# Antibody mutations at the V-type domain of pig Nectin-1

Target, the Ig-like V-type domain of Nectin-1 from Sus scrofa: QVVQVNDSMYGFIGTDVVLHCSFANPLPGVKITQVTWQKATNGSKQNVAIYNPAMGVSVLAPYRERVEFLRPSFTDGTIRLSRLELEDEGVYICEFATFPAGNRESQLNLT

Starting antibody Fv: VH: EVQLVESGGGLVQPGGSLRLSCAASGYTFTDFPMHWVRQAPGKGLEWIGGIDPEYGSTIFSPKFKGRFTISADTSKNTAYLQMNSLRAEDTAVYYCARGVGYLGFDYWGQGTLVTVSS VL: DIQMTQSPSSLSASVGDRVTITCRASSSNDKARYHWYQQKPGKAPKLLIYSATNLASGVPSRFSGSRSGTDFTLTISSLQPEDFATYYCQQEDVYTTFGQGTKVEIK

Residues are numbered sequentially along each chain, not by an antibody scheme. All structures and binding outcomes were computed, and none was measured.

The site combined target strands, bearing Gln34, Asn47, Ile50, Met55 and Glu95, with loops around Lys31, Pro53 and Phe99. The heavy chain covered these loops and reached Gln34, while the light chain met Lys45, Asn47, Met55 and Glu95. Each candidate was built on the current lead, initially the starting design, and compared with it.

## From CDR-H3 to CDR-L1

With heavy V100L, predicted binding went down. Like valine, leucine only grazed target Gln34, Asn52 and Ala54. Some contacts formed elsewhere, but heavy Tyr102 traded its backbone hydrogen bonds with target Thr98 and Gly102 for a bond to Asn103, suggesting that the extra bulk shifted CDR-H3.

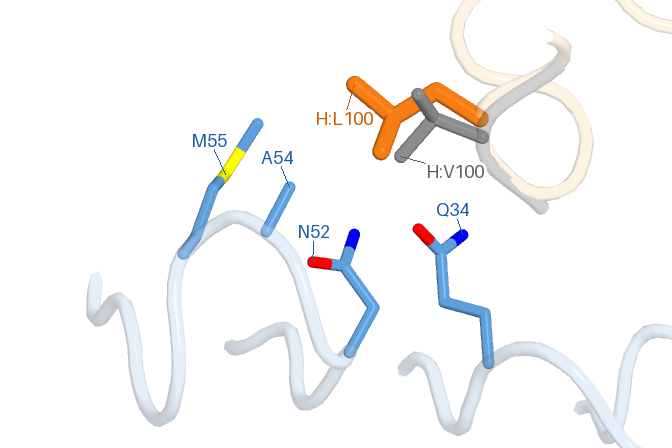
Heavy V100L near target Gln34, Asn52, Ala54 and Met55, with the old side chain gray, the new one orange and target residues blue. Only one of the repeated predictions is pictured each time, with dashes for its possible hydrogen bonds; the discussion ignores those that don't recur across predictions.

The predicted affinity of heavy E54Q came out about even with the current lead. A salt bridge to target Lys31 became a hydrogen bond, so a neutral polar partner apparently sufficed. Glutamate was retained.

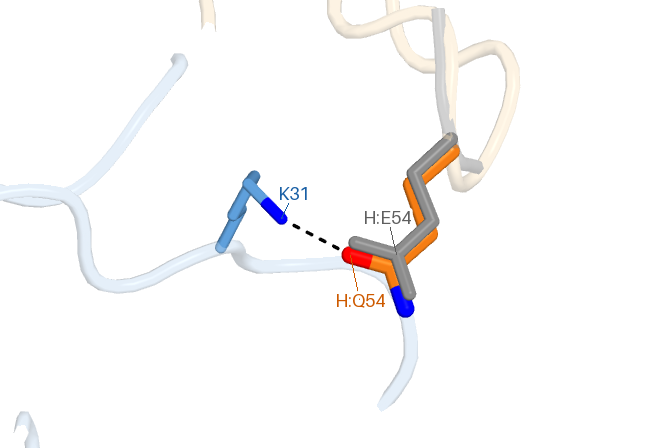
Heavy E54Q with target Lys31.

Light D30S raised predicted binding and became the current lead. The hydrogen bond to target Lys45 came from the binder's backbone and survived the change. Light Ser51 gained a hydrogen bond to target Asn47, perhaps because the smaller, uncharged serine let the light chain settle differently.

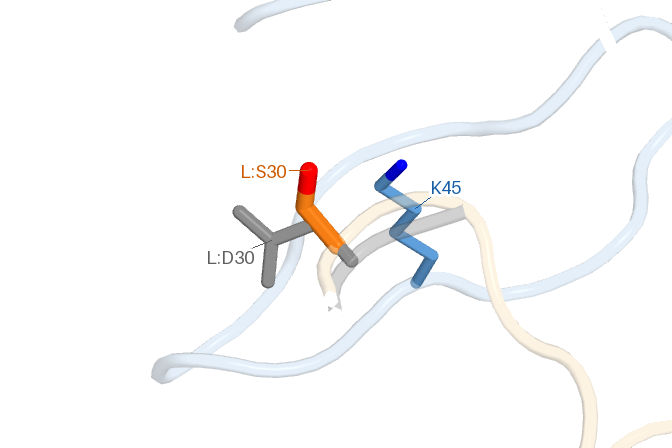
Light D30S with target Lys45.

Modelling suggested that light R33Y hindered recognition of the target. Arginine had formed a salt bridge with target Glu95 and a hydrogen bond with Asn47. Tyrosine hydrogen-bonded to Gln38 and Glu95 and lay against the latter, but offered no positive charge. Light Asn54 also lost its bond to target Asn47.

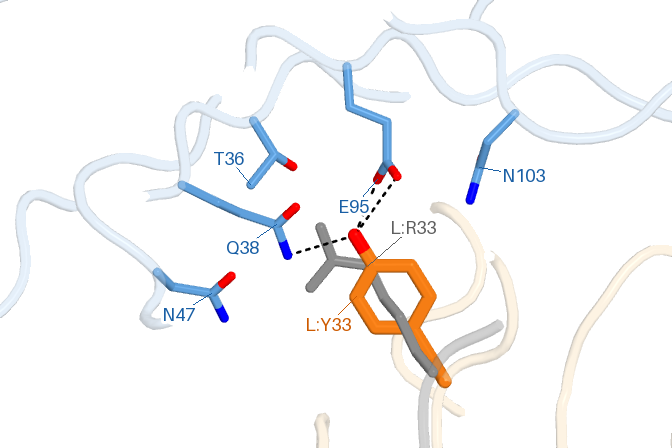
Light R33Y among target Thr36, Gln38, Asn47, Glu95 and Asn103.

## The heavy-chain loops

The heavy Y55L variant was predicted to bind better and was carried forward. Leucine rested against target Gly29 and Lys31 as tyrosine had, and the bond from light Ser51 to target Asn47 disappeared. These contacts did not explain the gain.

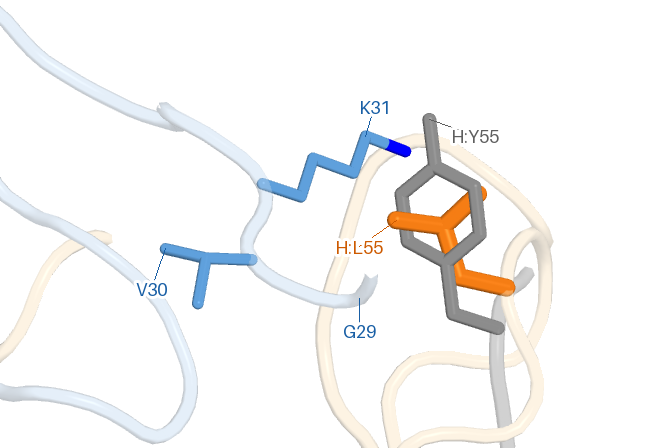
Heavy Y55L beside target Gly29, Val30 and Lys31.

With heavy G101Y, predicted binding fell sharply. Glycine had hydrogen-bonded to target Gln34 through its backbone, and the variant could not be placed reliably on the target. Such a close approach probably left no room for a ring, or required a backbone shape that favors glycine.

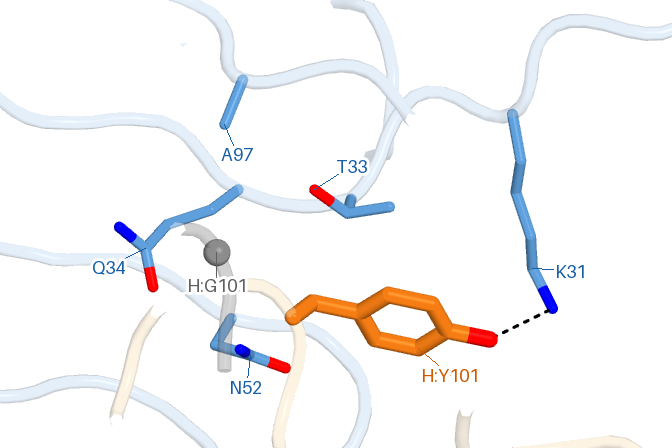
Heavy G101Y near target Lys31, Thr33, Gln34, Asn52 and Ala97.

The computed affinity of heavy Y102A roughly matched the current lead, which was kept. Tyrosine had lain against target Ala97, Thr98 and Gly102, hydrogen-bonding to the backbone of the last two. Alanine gave this up, but its backbone took over the Gln34 bond from heavy Gly101. New contacts from heavy Pro33 to target Thr33 and light Ser51 to target Asn47 may have compensated, although light Arg33 let go of Asn47.

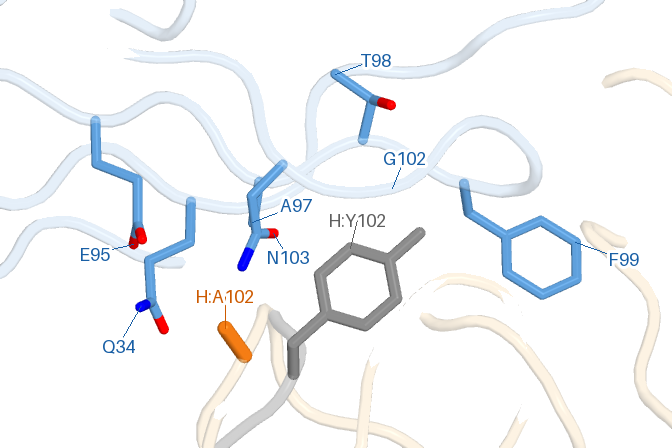
Heavy Y102A with target Gln34, Glu95 and Ala97 through Asn103.

Heavy I51F kept predicted binding steady and was not adopted. Both side chains scarcely reached target Phe99, so the ring added no evident interface.

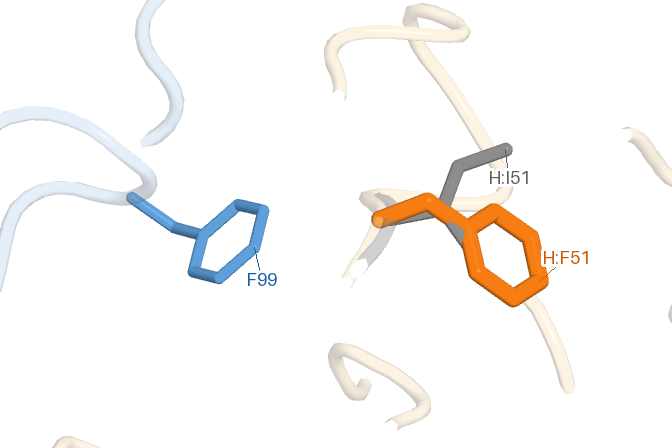
Heavy I51F near target Phe99.

## The basic residues of CDR-L1

Modelling suggested that light K31R had little effect on recognition, and lysine stayed. Arginine kept the backbone hydrogen bond to target Asn103 and added packing there, but still placed a positive charge near target Arg104.

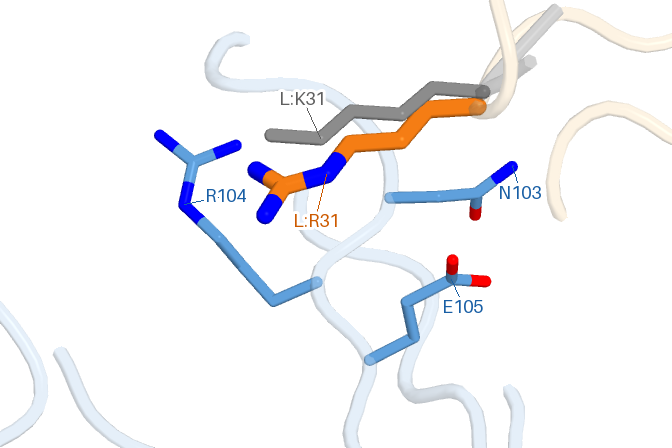
Light K31R beside target Asn103, Arg104 and Glu105.

Light R33Y, now on the lead containing heavy Leu55, was again predicted to bind worse. Bonds to target Gln38 and Glu95 once more replaced the salt bridge, and both this position and light Asn54 lost their bonds to target Asn47. Neutral hydrogen bonds appeared a poor substitute for the charge pair.

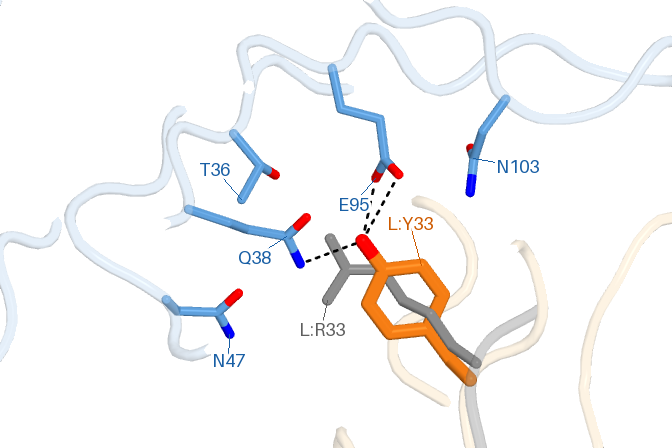
Light R33Y facing target Gln38, Asn47 and Glu95.

## CDR-H2, CDR-H3 and the light chain beside them

With heavy S57D, predicted binding went up, making this candidate the current lead. Aspartate stayed against target Pro100 but lost serine's hydrogen bond to the Gly29 backbone. Heavy Asp52 and Leu55 lost packing on the target's Gly29–Lys31 stretch, while heavy His35 met target Phe99 and light Ser51 regained Asn47. The benefit may have come from this repositioning, or from added negative charge near target Lys31.

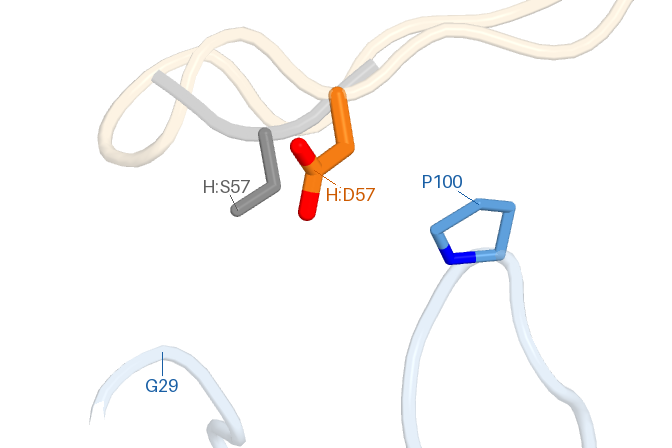
Heavy S57D with target Gly29 and Pro100.

The predicted affinity of heavy L103F came out far behind. Leucine had fitted against target Gln34 and Ile50, whereas phenylalanine yielded no dependable complex. The space probably could not accept a larger, rigid ring.

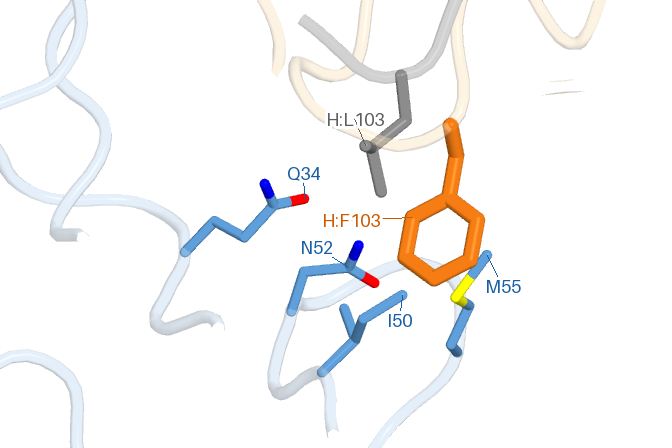
Heavy L103F, laid onto the earlier design's pose, near target Gln34, Ile50, Asn52 and Met55.

Heavy L55K left predicted binding about the same, and leucine was kept. Leucine by now only brushed target Gly29 and Lys31, while lysine lay against both and hydrogen-bonded to the Gly29 backbone. Repulsion from Lys31 may have offset these contacts.

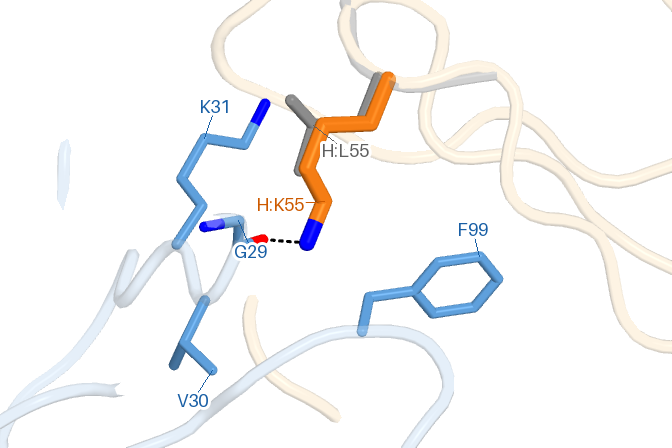
Heavy L55K near target Gly29, Val30, Lys31 and Phe99.

Modelling suggested that light Y50N severely hindered recognition. This framework tyrosine had rested on target Met55, whereas asparagine merely skimmed Asn47. Heavy Val100 also lost target Ala54, and light Asn54 lost target Asn47. The ring likely supplied a nonpolar surface that supported neighboring contacts.

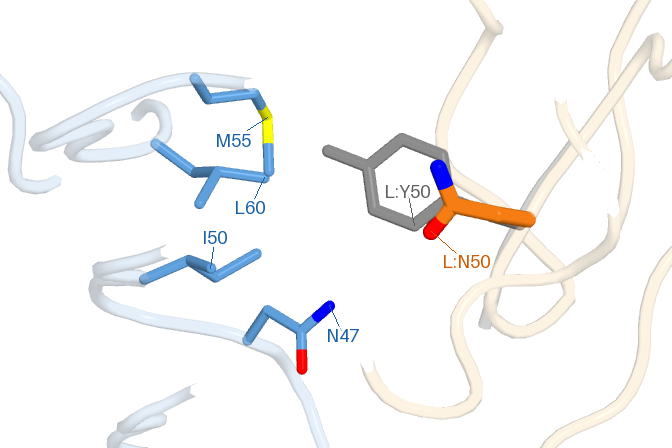
Light Y50N among target Asn47, Ile50, Met55 and Leu60.

Heavy Y102A, repeated on the lead containing heavy Asp57, was predicted to bind worse. Here tyrosine also reached target Phe99 and Asn103, and alanine made only faint contacts. The target Gln34 bond from heavy Gly101 went unreplaced, and heavy His35 and light Tyr50 lost their packing. Gains at heavy Pro33, Asp52 and Leu55 evidently fell short, so the earlier tolerance seemed to depend on the surrounding design.

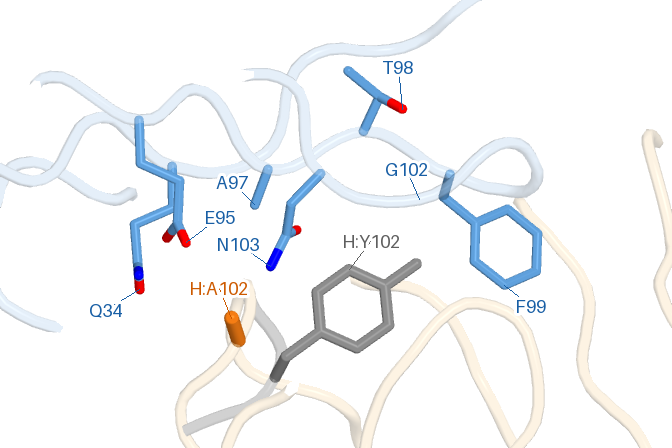
Heavy Y102A against target Gln34, Glu95, Ala97, Phe99 and Asn103.

With light R33S, predicted binding went down. Serine held no stable contact, forfeiting the salt bridge to target Glu95 and the bond to Asn47. Together with the tyrosine candidates, this pointed to a need for both reach and positive charge.

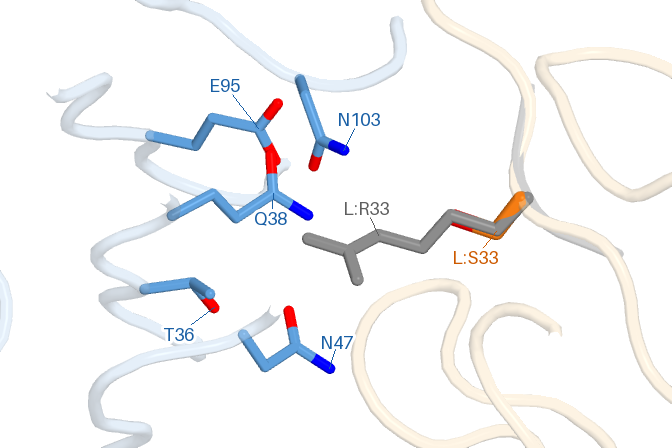
Light R33S near target Thr36, Gln38, Asn47, Glu95 and Asn103.

The computed affinity of heavy Y102K came out behind the current lead. Lysine touched target Asn103 but lost tyrosine's wider packing and its hydrogen bonds to the Thr98 and Gly102 backbone. In this lead, length alone apparently could not replace the ring and hydroxyl.

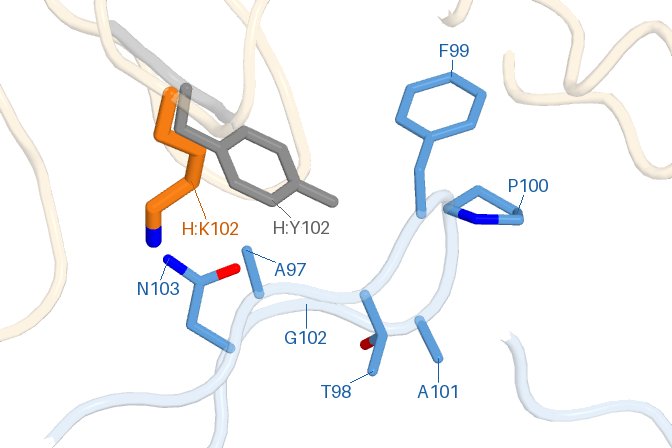
Heavy Y102K along target Ala97 through Asn103.

## What the predictions favor at this site

The best design carried light D30S and heavy Y55L+S57D. It was predicted to bind far better than the start, with a confidently modelled interface.

Its sequence: VH: EVQLVESGGGLVQPGGSLRLSCAASGYTFTDFPMHWVRQAPGKGLEWIGGIDPELGDTIFSPKFKGRFTISADTSKNTAYLQMNSLRAEDTAVYYCARGVGYLGFDYWGQGTLVTVSS VL: DIQMTQSPSSLSASVGDRVTITCRASSSNSKARYHWYQQKPGKAPKLLIYSATNLASGVPSRFSGSRSGTDFTLTISSLQPEDFATYYCQQEDVYTTFGQGTKVEIK

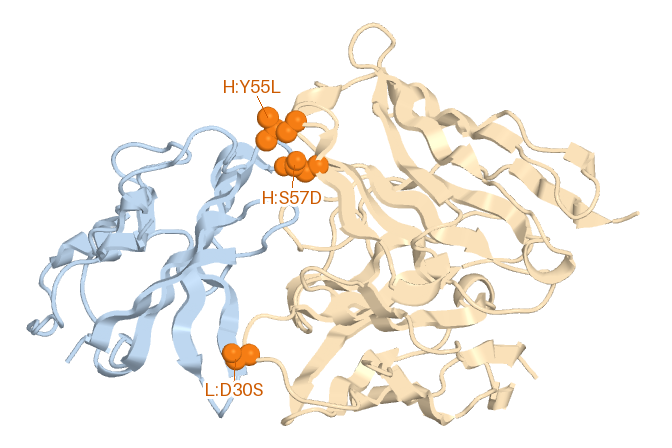
The final complex, with the target pale blue, the binder pale orange and side chains that differ from the start as orange spheres.

The predictions favored a compact CDR-H3 against target Gln34 and Ile50, with valine at heavy 100, glycine at 101 and leucine at 103. Tyrosine at heavy 102 suited the target's Ala97–Asn103 stretch, although alanine was tolerated in an earlier lead. On the light chain, they favored arginine at 33 for target Glu95 and Asn47, and a broad aromatic side chain at 50 for target Met55.

The edges allowed more variation. Serine was preferred at light 30, leucine or lysine at heavy 55, and aspartate at heavy 57, while either glutamate or glutamine at heavy 54 could engage target Lys31. The changes to avoid were added bulk at heavy 100, 101 or 103, loss of the charge at light 33, and removal of the ring at light 50 or, in the final design, at heavy 102.